Scientist: The target is a type II toxin-antitoxin system HicA family toxin from Phreatobacter sp., possibly just one domain of it. The binder is a nanobody.

Target: MGRAAKLMAAARSGSSLSFRDFEALLAACGFRLRATSGSHRLWKHEGSGVKLSVQSDGKDAKRYQIRQFLAIVDTHDLTLDER

Starting nanobody: QVQLVESGGGLVQAGGSLRLSCAASGRLFSMLTFGWFRQAQGKEREFVATISWISGSTYYTNSVKGRFTISRDDATNTVYLQMNSLKPEDTAIYYCAALLLGGDGPQTDEDFYAYWGQGTQVTVSS

Predicted complex (target, then binder):
């Protein structure tokens, strides 16, 4: 299982992710960082045009952000880019 | 995938009140942060107010603090802007906007908002 698949499995199991790992998961799902404003970071999925904003608050990603991200992934049928 | 439709605009005398509504359709309503923006003739669109999806925390631009109140009703998928003590300088097209994800901190930069309504005109006569 590649790194992106491990990150996705951890996110879906409810495990903690560092904010860095959470953003790595965004990138692995096809999002690219487009802008920052304070602690807010704007990511855009280039294939679908979907935009989302995540906020850093300490070292770990907040669990509600991870859950919300997973809902967006499922709603838009986004997939991992990893082969 | 989210559609926003504003209503409640109109003509009102200075000192009067209006309540704007933003009906939202589509999935994820309860996970969206909403904002109101406005654009006066010949000016850049500017931030007015935002309400966080997490805590319901609100944030306002200085010129409307104490006069405007943003609120949301998750049961009806509607966001409101109550505007009191209106002034001629409040005349503008008012836009409802929504932000996917986002934390509890306010976001005033329109580029972060993914979904937009068509706008509703508010005109305040002197």
């Amino acid at each position: 299982m590649g790194r992106a698949a491990k990150l996705m499995a951890a996110a879906r199991s409810g495990s903690s992710l560092s904010f860095r790992d959470f953003e790595a998961l965004l990138a692995a799902c096809g999002f690219r960082l487009r802008a920052t404003s304070g602690s807010h970071r704007l990511w855009k999925h280039e294939g679908s045009g979907v935009k989302l904003s995540v906020q850093s608050d300490g070292k770990d990603a907040k669990r509600y952000q991870i859950r919300q991200f997973l809902a967006i992934v499922d709603t838009h049928d986004l997939t991992l880019d990893e082969r | 995938q989210v559609q926003l439709v504003e209503s409640g605009g109109g003509l009102v005398q200075a000192g009067g009140s209006l309540r704007l509504s933003c009906a939202a359709s589509g999935r994820l309503f309860s996970m969206l942060t909403f904002g109101w923006f406005r654009q006066a003739q010949g000016k850049e669109r500017e931030f007015v107010a935002t309400i966080s999806w997490i805590s319901g925390s609100t944030y306002y631009t200085n010129s409307v603090k104490g006069r405007f109140t943003i609120s949301r009703d998750d049961a009806t998928n509607t966001v409101y802007l109550q505007m009191n003590s209106l002034k001629p300088e409040d005349t503008a097209i008012y836009y409802c906007a929504a932000l996917l994800l986002g934390g509890d901190g306010p976001q005033t930069d329109e580029d972060f908002y993914a979904y937009w309504g068509q706008g509703t005109q508010v005109t305040v006569s002197s």

Where does it sit?

Colleague: Across the target's strands, including His40 and Val50 to Gln55, and the helical stretch from Tyr64 to Thr75. Numbering runs sequentially along each chain, without an antibody scheme. All structures and outcomes here are computed, not measured.

Scientist: Could p.Leu100Phe with p.Ala114Glu, both in the binder's CDR3, give it a tighter hold?

Colleague: Yes, a much tighter predicted hold, and this becomes the running best. Phe100 keeps leucine's packing on target Leu52 and Ile72 and its backbone pairing with target Ser53, while also reaching Val50. Glu114 adds target Val50 and a hydrogen bond to the backbone of Lys51, which alanine only rested against. Binder Leu28 gains the helix, and Leu101 shifts to target His40 and Ser53. Fuller hydrophobic coverage and the new bond may both help, but their shares can't be separated.

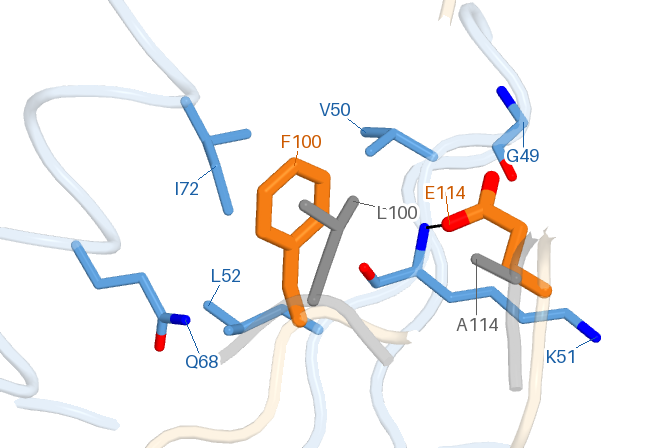
Replacements p.Leu100Phe and p.Ala114Glu near target Val50, Lys51, Leu52 and Ile72, with old side chains gray, new ones orange and target residues blue. Throughout, dashed lines are the polar contacts of just the one model drawn; some don't hold up in repeat predictions, and the text doesn't count them.

Scientist: I'm tempted to drop p.Ile54Val with p.Asp104Tyr. Would that mean missing a better binder?

Colleague: No, drop it; predicted binding declines. In CDR2, Val54 still meets target Tyr64. In CDR3, Asp104 only grazed the target, whereas tyrosine lies against target Asp57 and makes a backbone hydrogen bond to Gln55. However, binder Gly102 loses its bond to target Gln68. Neither replacement can be blamed alone.

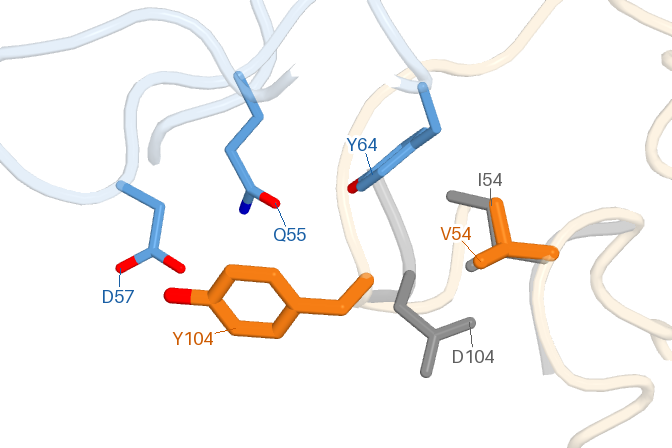
Replacements p.Ile54Val and p.Asp104Tyr near target Gln55, Asp57 and Tyr64.

Scientist: Does the p.Leu99Met variant outperform the running best?

Colleague: No, it is predicted to underperform badly. Either side chain merely brushes target Ser53, but the neighboring CDR3 contacts rearrange, with losses at target Thr36, Ser53 and Gln68. Leucine may be supporting the loop's shape.

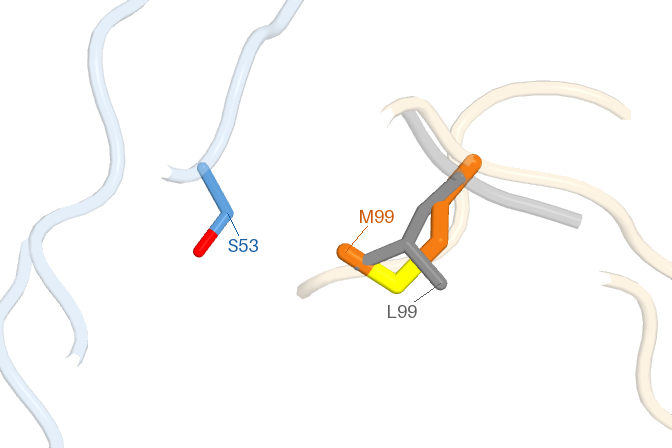
Replacement p.Leu99Met near target Ser53.

Scientist: Does p.Ile54Arg represent an improvement in binding?

Colleague: No; predicted binding is neither better nor worse. Arginine lies against target Tyr64 as isoleucine did, perhaps using the hydrocarbon part of its side chain. Some CDR3 contacts shift, with no net benefit.

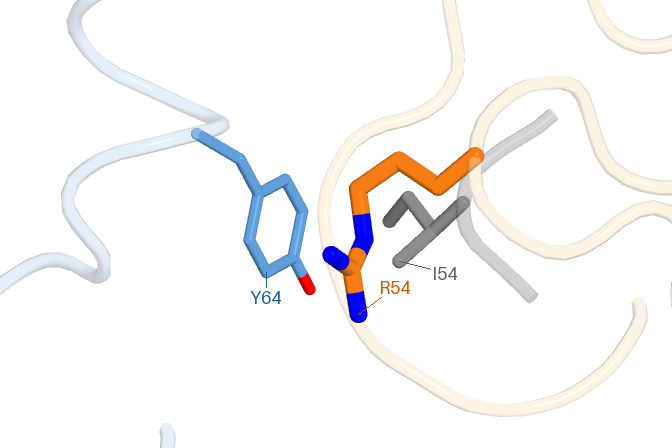
Replacement p.Ile54Arg near target Tyr64.

Scientist: Does p.Leu101Val reduce binding?

Colleague: Yes, sharply in the prediction. Binder Leu101 rests on target His40 and Ser53, while the valine variant yields no reliable complex. Valine is shorter and branches next to the backbone, so it may lack the reach or disturb the loop.

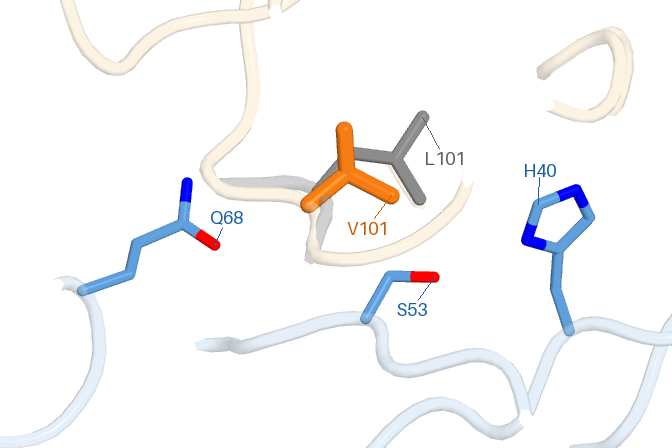
Replacement p.Leu101Val near target His40, Ser53 and Gln68.

Scientist: Could p.Ile54Arg with p.Phe112Ser give a tighter hold?

Colleague: No, a far looser predicted hold, with no dependable placement. Arg54 alone was neutral, which points to position 112 in CDR3. Its phenylalanine covers target Ala35, Thr36, Ser37, His40 and Leu42, a patch that little, polar serine probably cannot fill.

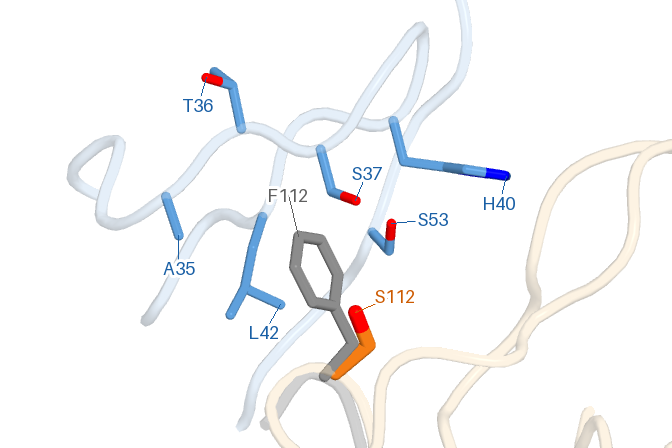
Replacement p.Phe112Ser, laid onto the earlier design's pose, near target Ala35, Thr36, Ser37, His40 and Leu42.

Scientist: Would dropping p.Trp53Ser mean missing a better binder?

Colleague: No, drop it; computed binding falls steeply. The CDR2 tryptophan lies against target Tyr64 and Gln68. Serine offers a hydrogen bond to Tyr64 instead, which apparently cannot make up for the broad ring.

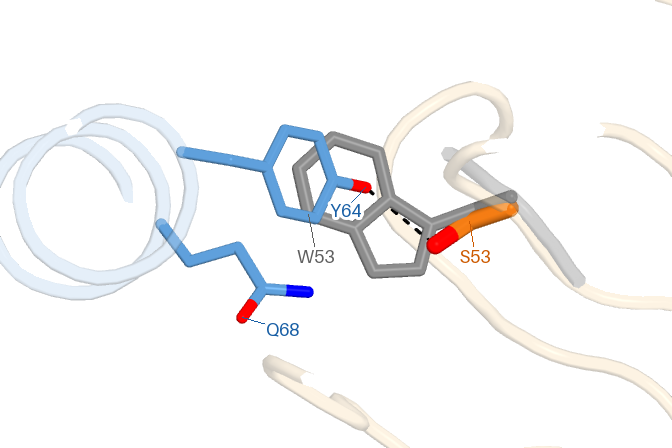
Replacement p.Trp53Ser near target Tyr64 and Gln68.

Scientist: Does p.Gly105Gln outperform the running best?

Colleague: No, it is predicted to do far worse. This CDR3 glycine only skims target His40 and Gln55, yet with glutamine the binder's position becomes uncertain. The loop may need glycine's small size or backbone freedom.

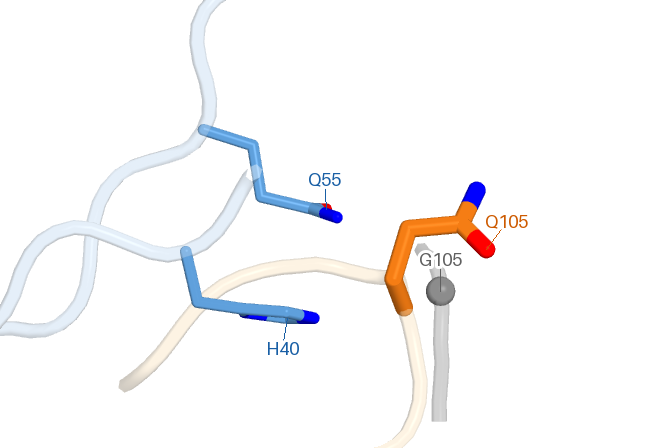
Replacement p.Gly105Gln near target His40 and Gln55.

Scientist: Is p.Ile54Arg with p.Gly105Pro an improvement?

Colleague: No, a large predicted regression, without a trustworthy complex. Since Arg54 is tolerated beside target Tyr64, proline is the likelier cause. Its ring restricts the backbone, consistent with a need for flexibility at binder position 105.

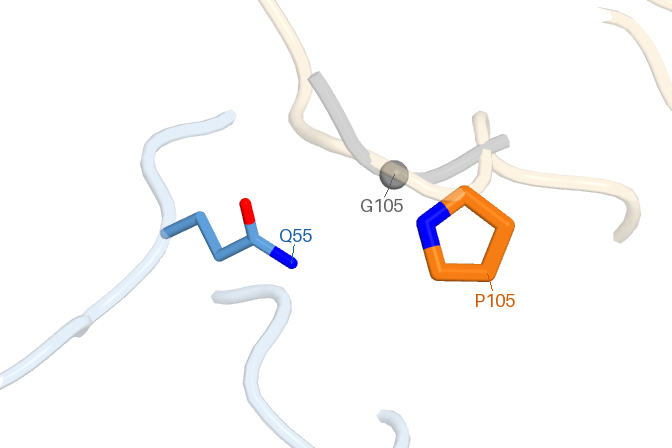
Replacement p.Gly105Pro near target Gln55.

Scientist: Does p.Phe100Asp reduce binding?

Colleague: Yes, predicted binding drops heavily, and no convincing arrangement emerges. The binder's ring sits against target Val50, Leu52 and Ile72. Aspartate would put a charge on that hydrophobic patch, probably shedding water with nothing to compensate.

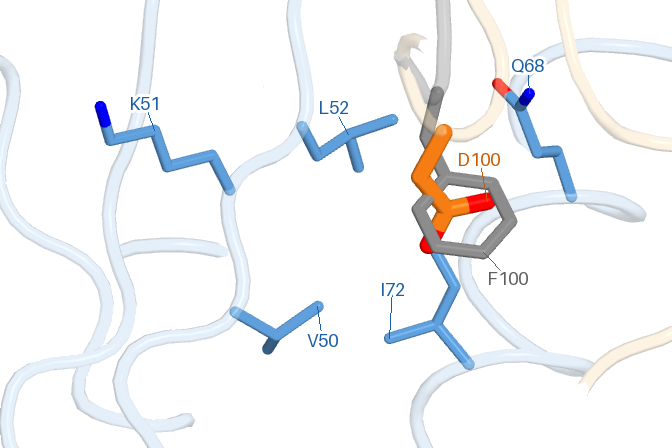
Replacement p.Phe100Asp, laid onto the earlier design's pose, near target Val50, Leu52 and Ile72.

Scientist: Could p.Gly103Ile tighten the hold?

Colleague: No, the modelled hold is much looser. Binder Gly103 passes lightly by target Gln55 and Tyr64, and the isoleucine variant has no reliable placement. A bulky, nonpolar group may fit poorly in these polar surroundings.

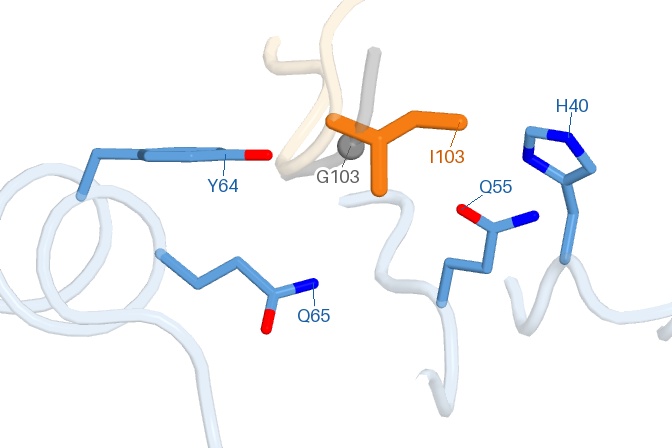
Replacement p.Gly103Ile near target His40, Gln55, Tyr64 and Gln65.

Scientist: If I drop p.Leu28Met, do I miss a better binder?

Colleague: No, its predicted binding is far weaker. Leu28, in CDR1, contacts target Ala71, Ile72 and Thr75. Methionine misses Ile72, and binder Arg27 comes off Thr75. Leucine's shape seems to matter beyond its hydrophobicity.

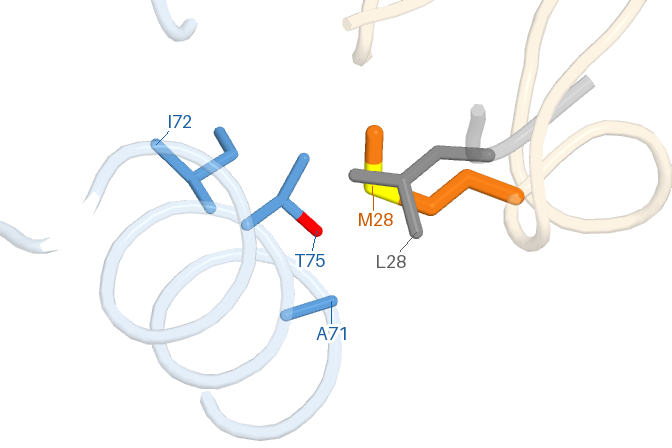
Replacement p.Leu28Met near target Ala71, Ile72 and Thr75.

Scientist: Does p.Leu99Phe outperform the running best?

Colleague: No, it falls far behind in the prediction, with no credible complex. Leucine's faint contact with target Ser53 doesn't explain that. As with methionine, a differently shaped side chain may unsettle CDR3.

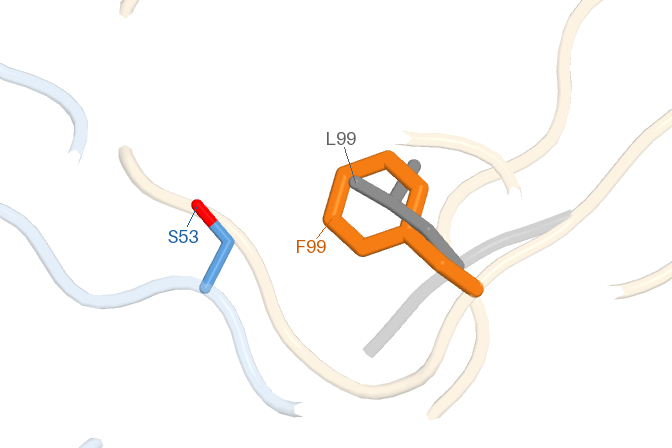
Replacement p.Leu99Phe, laid onto the earlier design's pose, near target Ser53.

Scientist: Does p.Leu99Lys with p.Glu114Ala improve binding?

Colleague: No, it is a major predicted regression, leaving the placement unresolved. Lysine brings charge to an already sensitive binder position, while alanine cannot make glutamate's side-chain bond to the backbone of target Lys51. Either or both could be responsible.

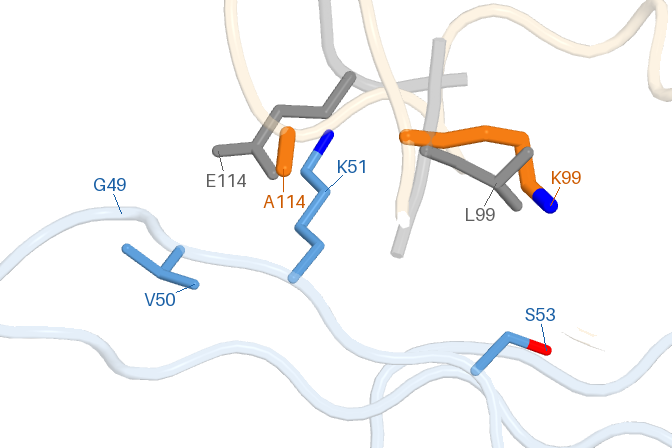
Replacements p.Leu99Lys and p.Glu114Ala near target Val50, Lys51 and Ser53.

Scientist: Does p.Gly103Thr with p.Tyr115Gly reduce binding?

Colleague: No, predicted binding holds, and the running best stays. Thr103 packs and hydrogen-bonds with target Gln55, which glycine only skimmed. Binder position 115 loses a marginal contact with target Val50. Threonine's smaller size and hydroxyl may suit position 103 better than isoleucine does, though the paired replacements could be offsetting each other.

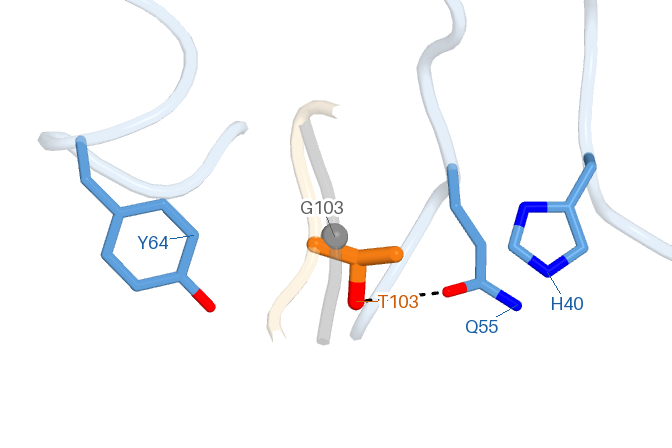
Replacement p.Gly103Thr near target His40, Gln55 and Tyr64.

Scientist: Could p.Leu101Glu give a tighter hold?

Colleague: Yes, a tighter predicted hold, making this the running best. Glutamate keeps leucine's packing on target His40 and Ser53 and adds hydrogen bonds to both, while its backbone bonds to target Gln68. It appears to supply the reach valine lacked, plus acceptors suited to these polar neighbors.

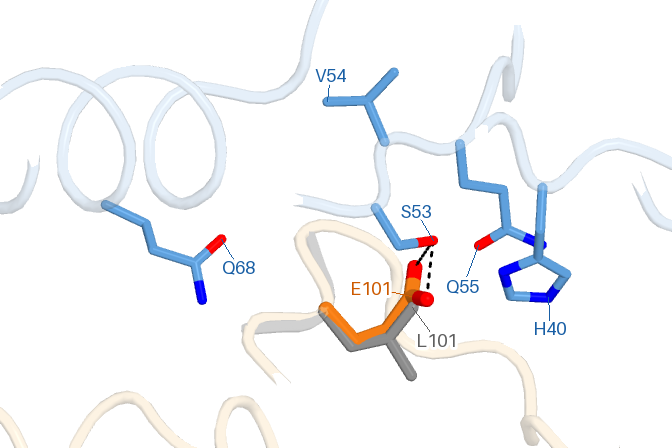
Replacement p.Leu101Glu near target His40, Ser53, Gln55 and Gln68.

Scientist: I'm tempted to drop p.Leu28Ile. Would I miss a better binder?

Colleague: No, drop it; expected binding declines greatly. Isoleucine retains target Ala71 and Ile72 but misses Thr75, and binder Gly105 loses its backbone bond to target Gln55. Like methionine, it covers only part of leucine's footprint, which may account for the loss.

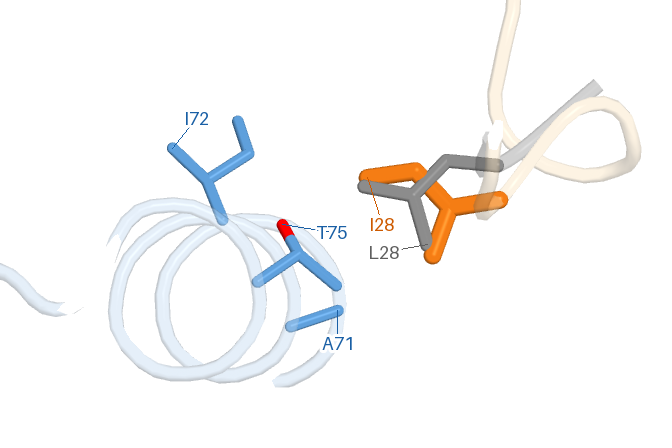
Replacement p.Leu28Ile near target Ala71, Ile72 and Thr75.

Scientist: Does p.Glu101Phe with p.Gly102Asn outperform the running best?

Colleague: No, it is predicted to be much weaker, with no secure placement. Phenylalanine cannot make glutamate's hydrogen bonds to target His40 and Ser53. Asparagine may crowd the spot where binder Gly102 uses its backbone to bond with target Ser53 and Gln68. Their effects aren't separable.

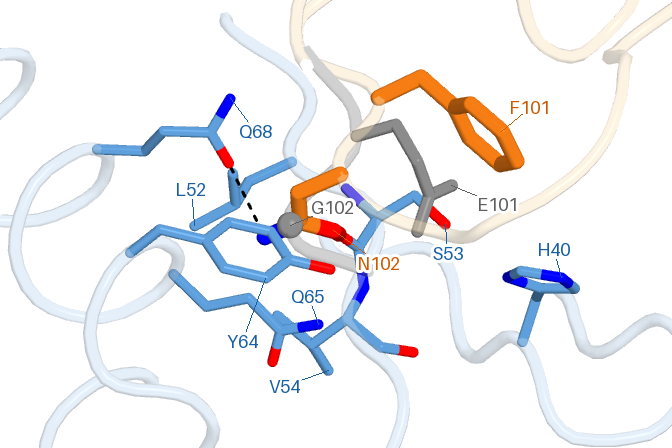
Replacements p.Glu101Phe and p.Gly102Asn near target His40, Ser53, Tyr64 and Gln68.

Scientist: Is p.Gly103Glu with p.Phe112Trp an improvement?

Colleague: No, a large predicted regression, and the complex is uncertain. Glutamate adds bulk and charge where glycine skirts target Ser53, Gln55 and Gln65. Tryptophan may be too big for phenylalanine's place against target Ala35 to Ser37, His40, Leu42 and Ser53. Either could contribute.

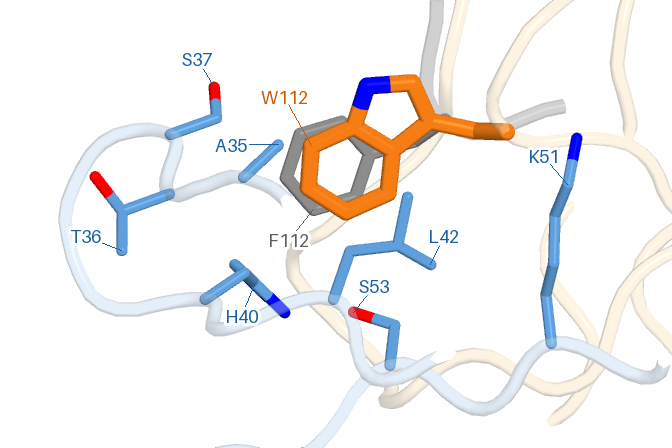
Replacement p.Phe112Trp near target Ala35, Thr36, Ser37, His40, Leu42 and Ser53.

Scientist: Which design comes out best overall?

Colleague: The one carrying p.Leu100Phe, p.Leu101Glu and p.Ala114Glu. It is predicted to bind far better than the start, with a confidently modelled interface.

Final nanobody: QVQLVESGGGLVQAGGSLRLSCAASGRLFSMLTFGWFRQAQGKEREFVATISWISGSTYYTNSVKGRFTISRDDATNTVYLQMNSLKPEDTAIYYCAALFEGGDGPQTDEDFYEYWGQGTQVTVSS

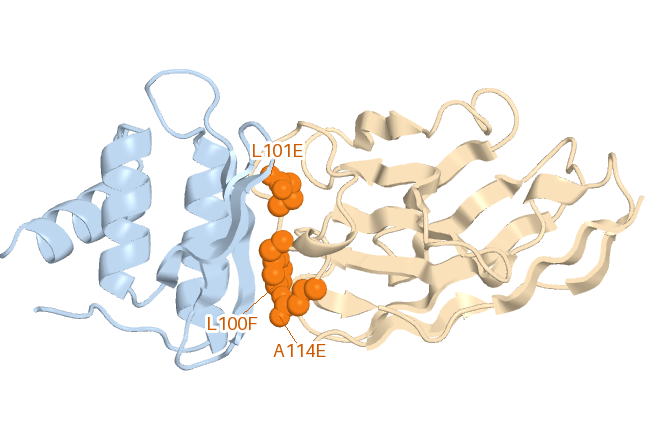
The whole final complex, with the target pale blue, the binder pale orange and side chains that differ from the start as orange spheres.

Scientist: So what does this target want from a binder?

Colleague: The predictions favor a CDR3 that pairs with the backbone of target Ser53 through binder positions 100 and 102, with side chains matched to each patch. That means Phe100 on hydrophobic Val50, Leu52 and Ile72, Glu101 bonding to polar His40 and Ser53, Phe112 covering the patch around Thr36 and Leu42, and Glu114 reaching the backbone of Lys51. Against the target's helix, they favor binder Leu28 for its shape and Trp53 for its broad ring, while position 54 accepts isoleucine or arginine.

They also favor keeping binder Leu99 and Gly105 despite their sparse contacts, and, less certainly, Gly102. Within the binder, they argue against aspartate at 100, valine at 101, bulky residues at 103, shrinking the aromatics at 53 or 112, and assuming that another hydrophobic residue can stand in for leucine at 28 or 99.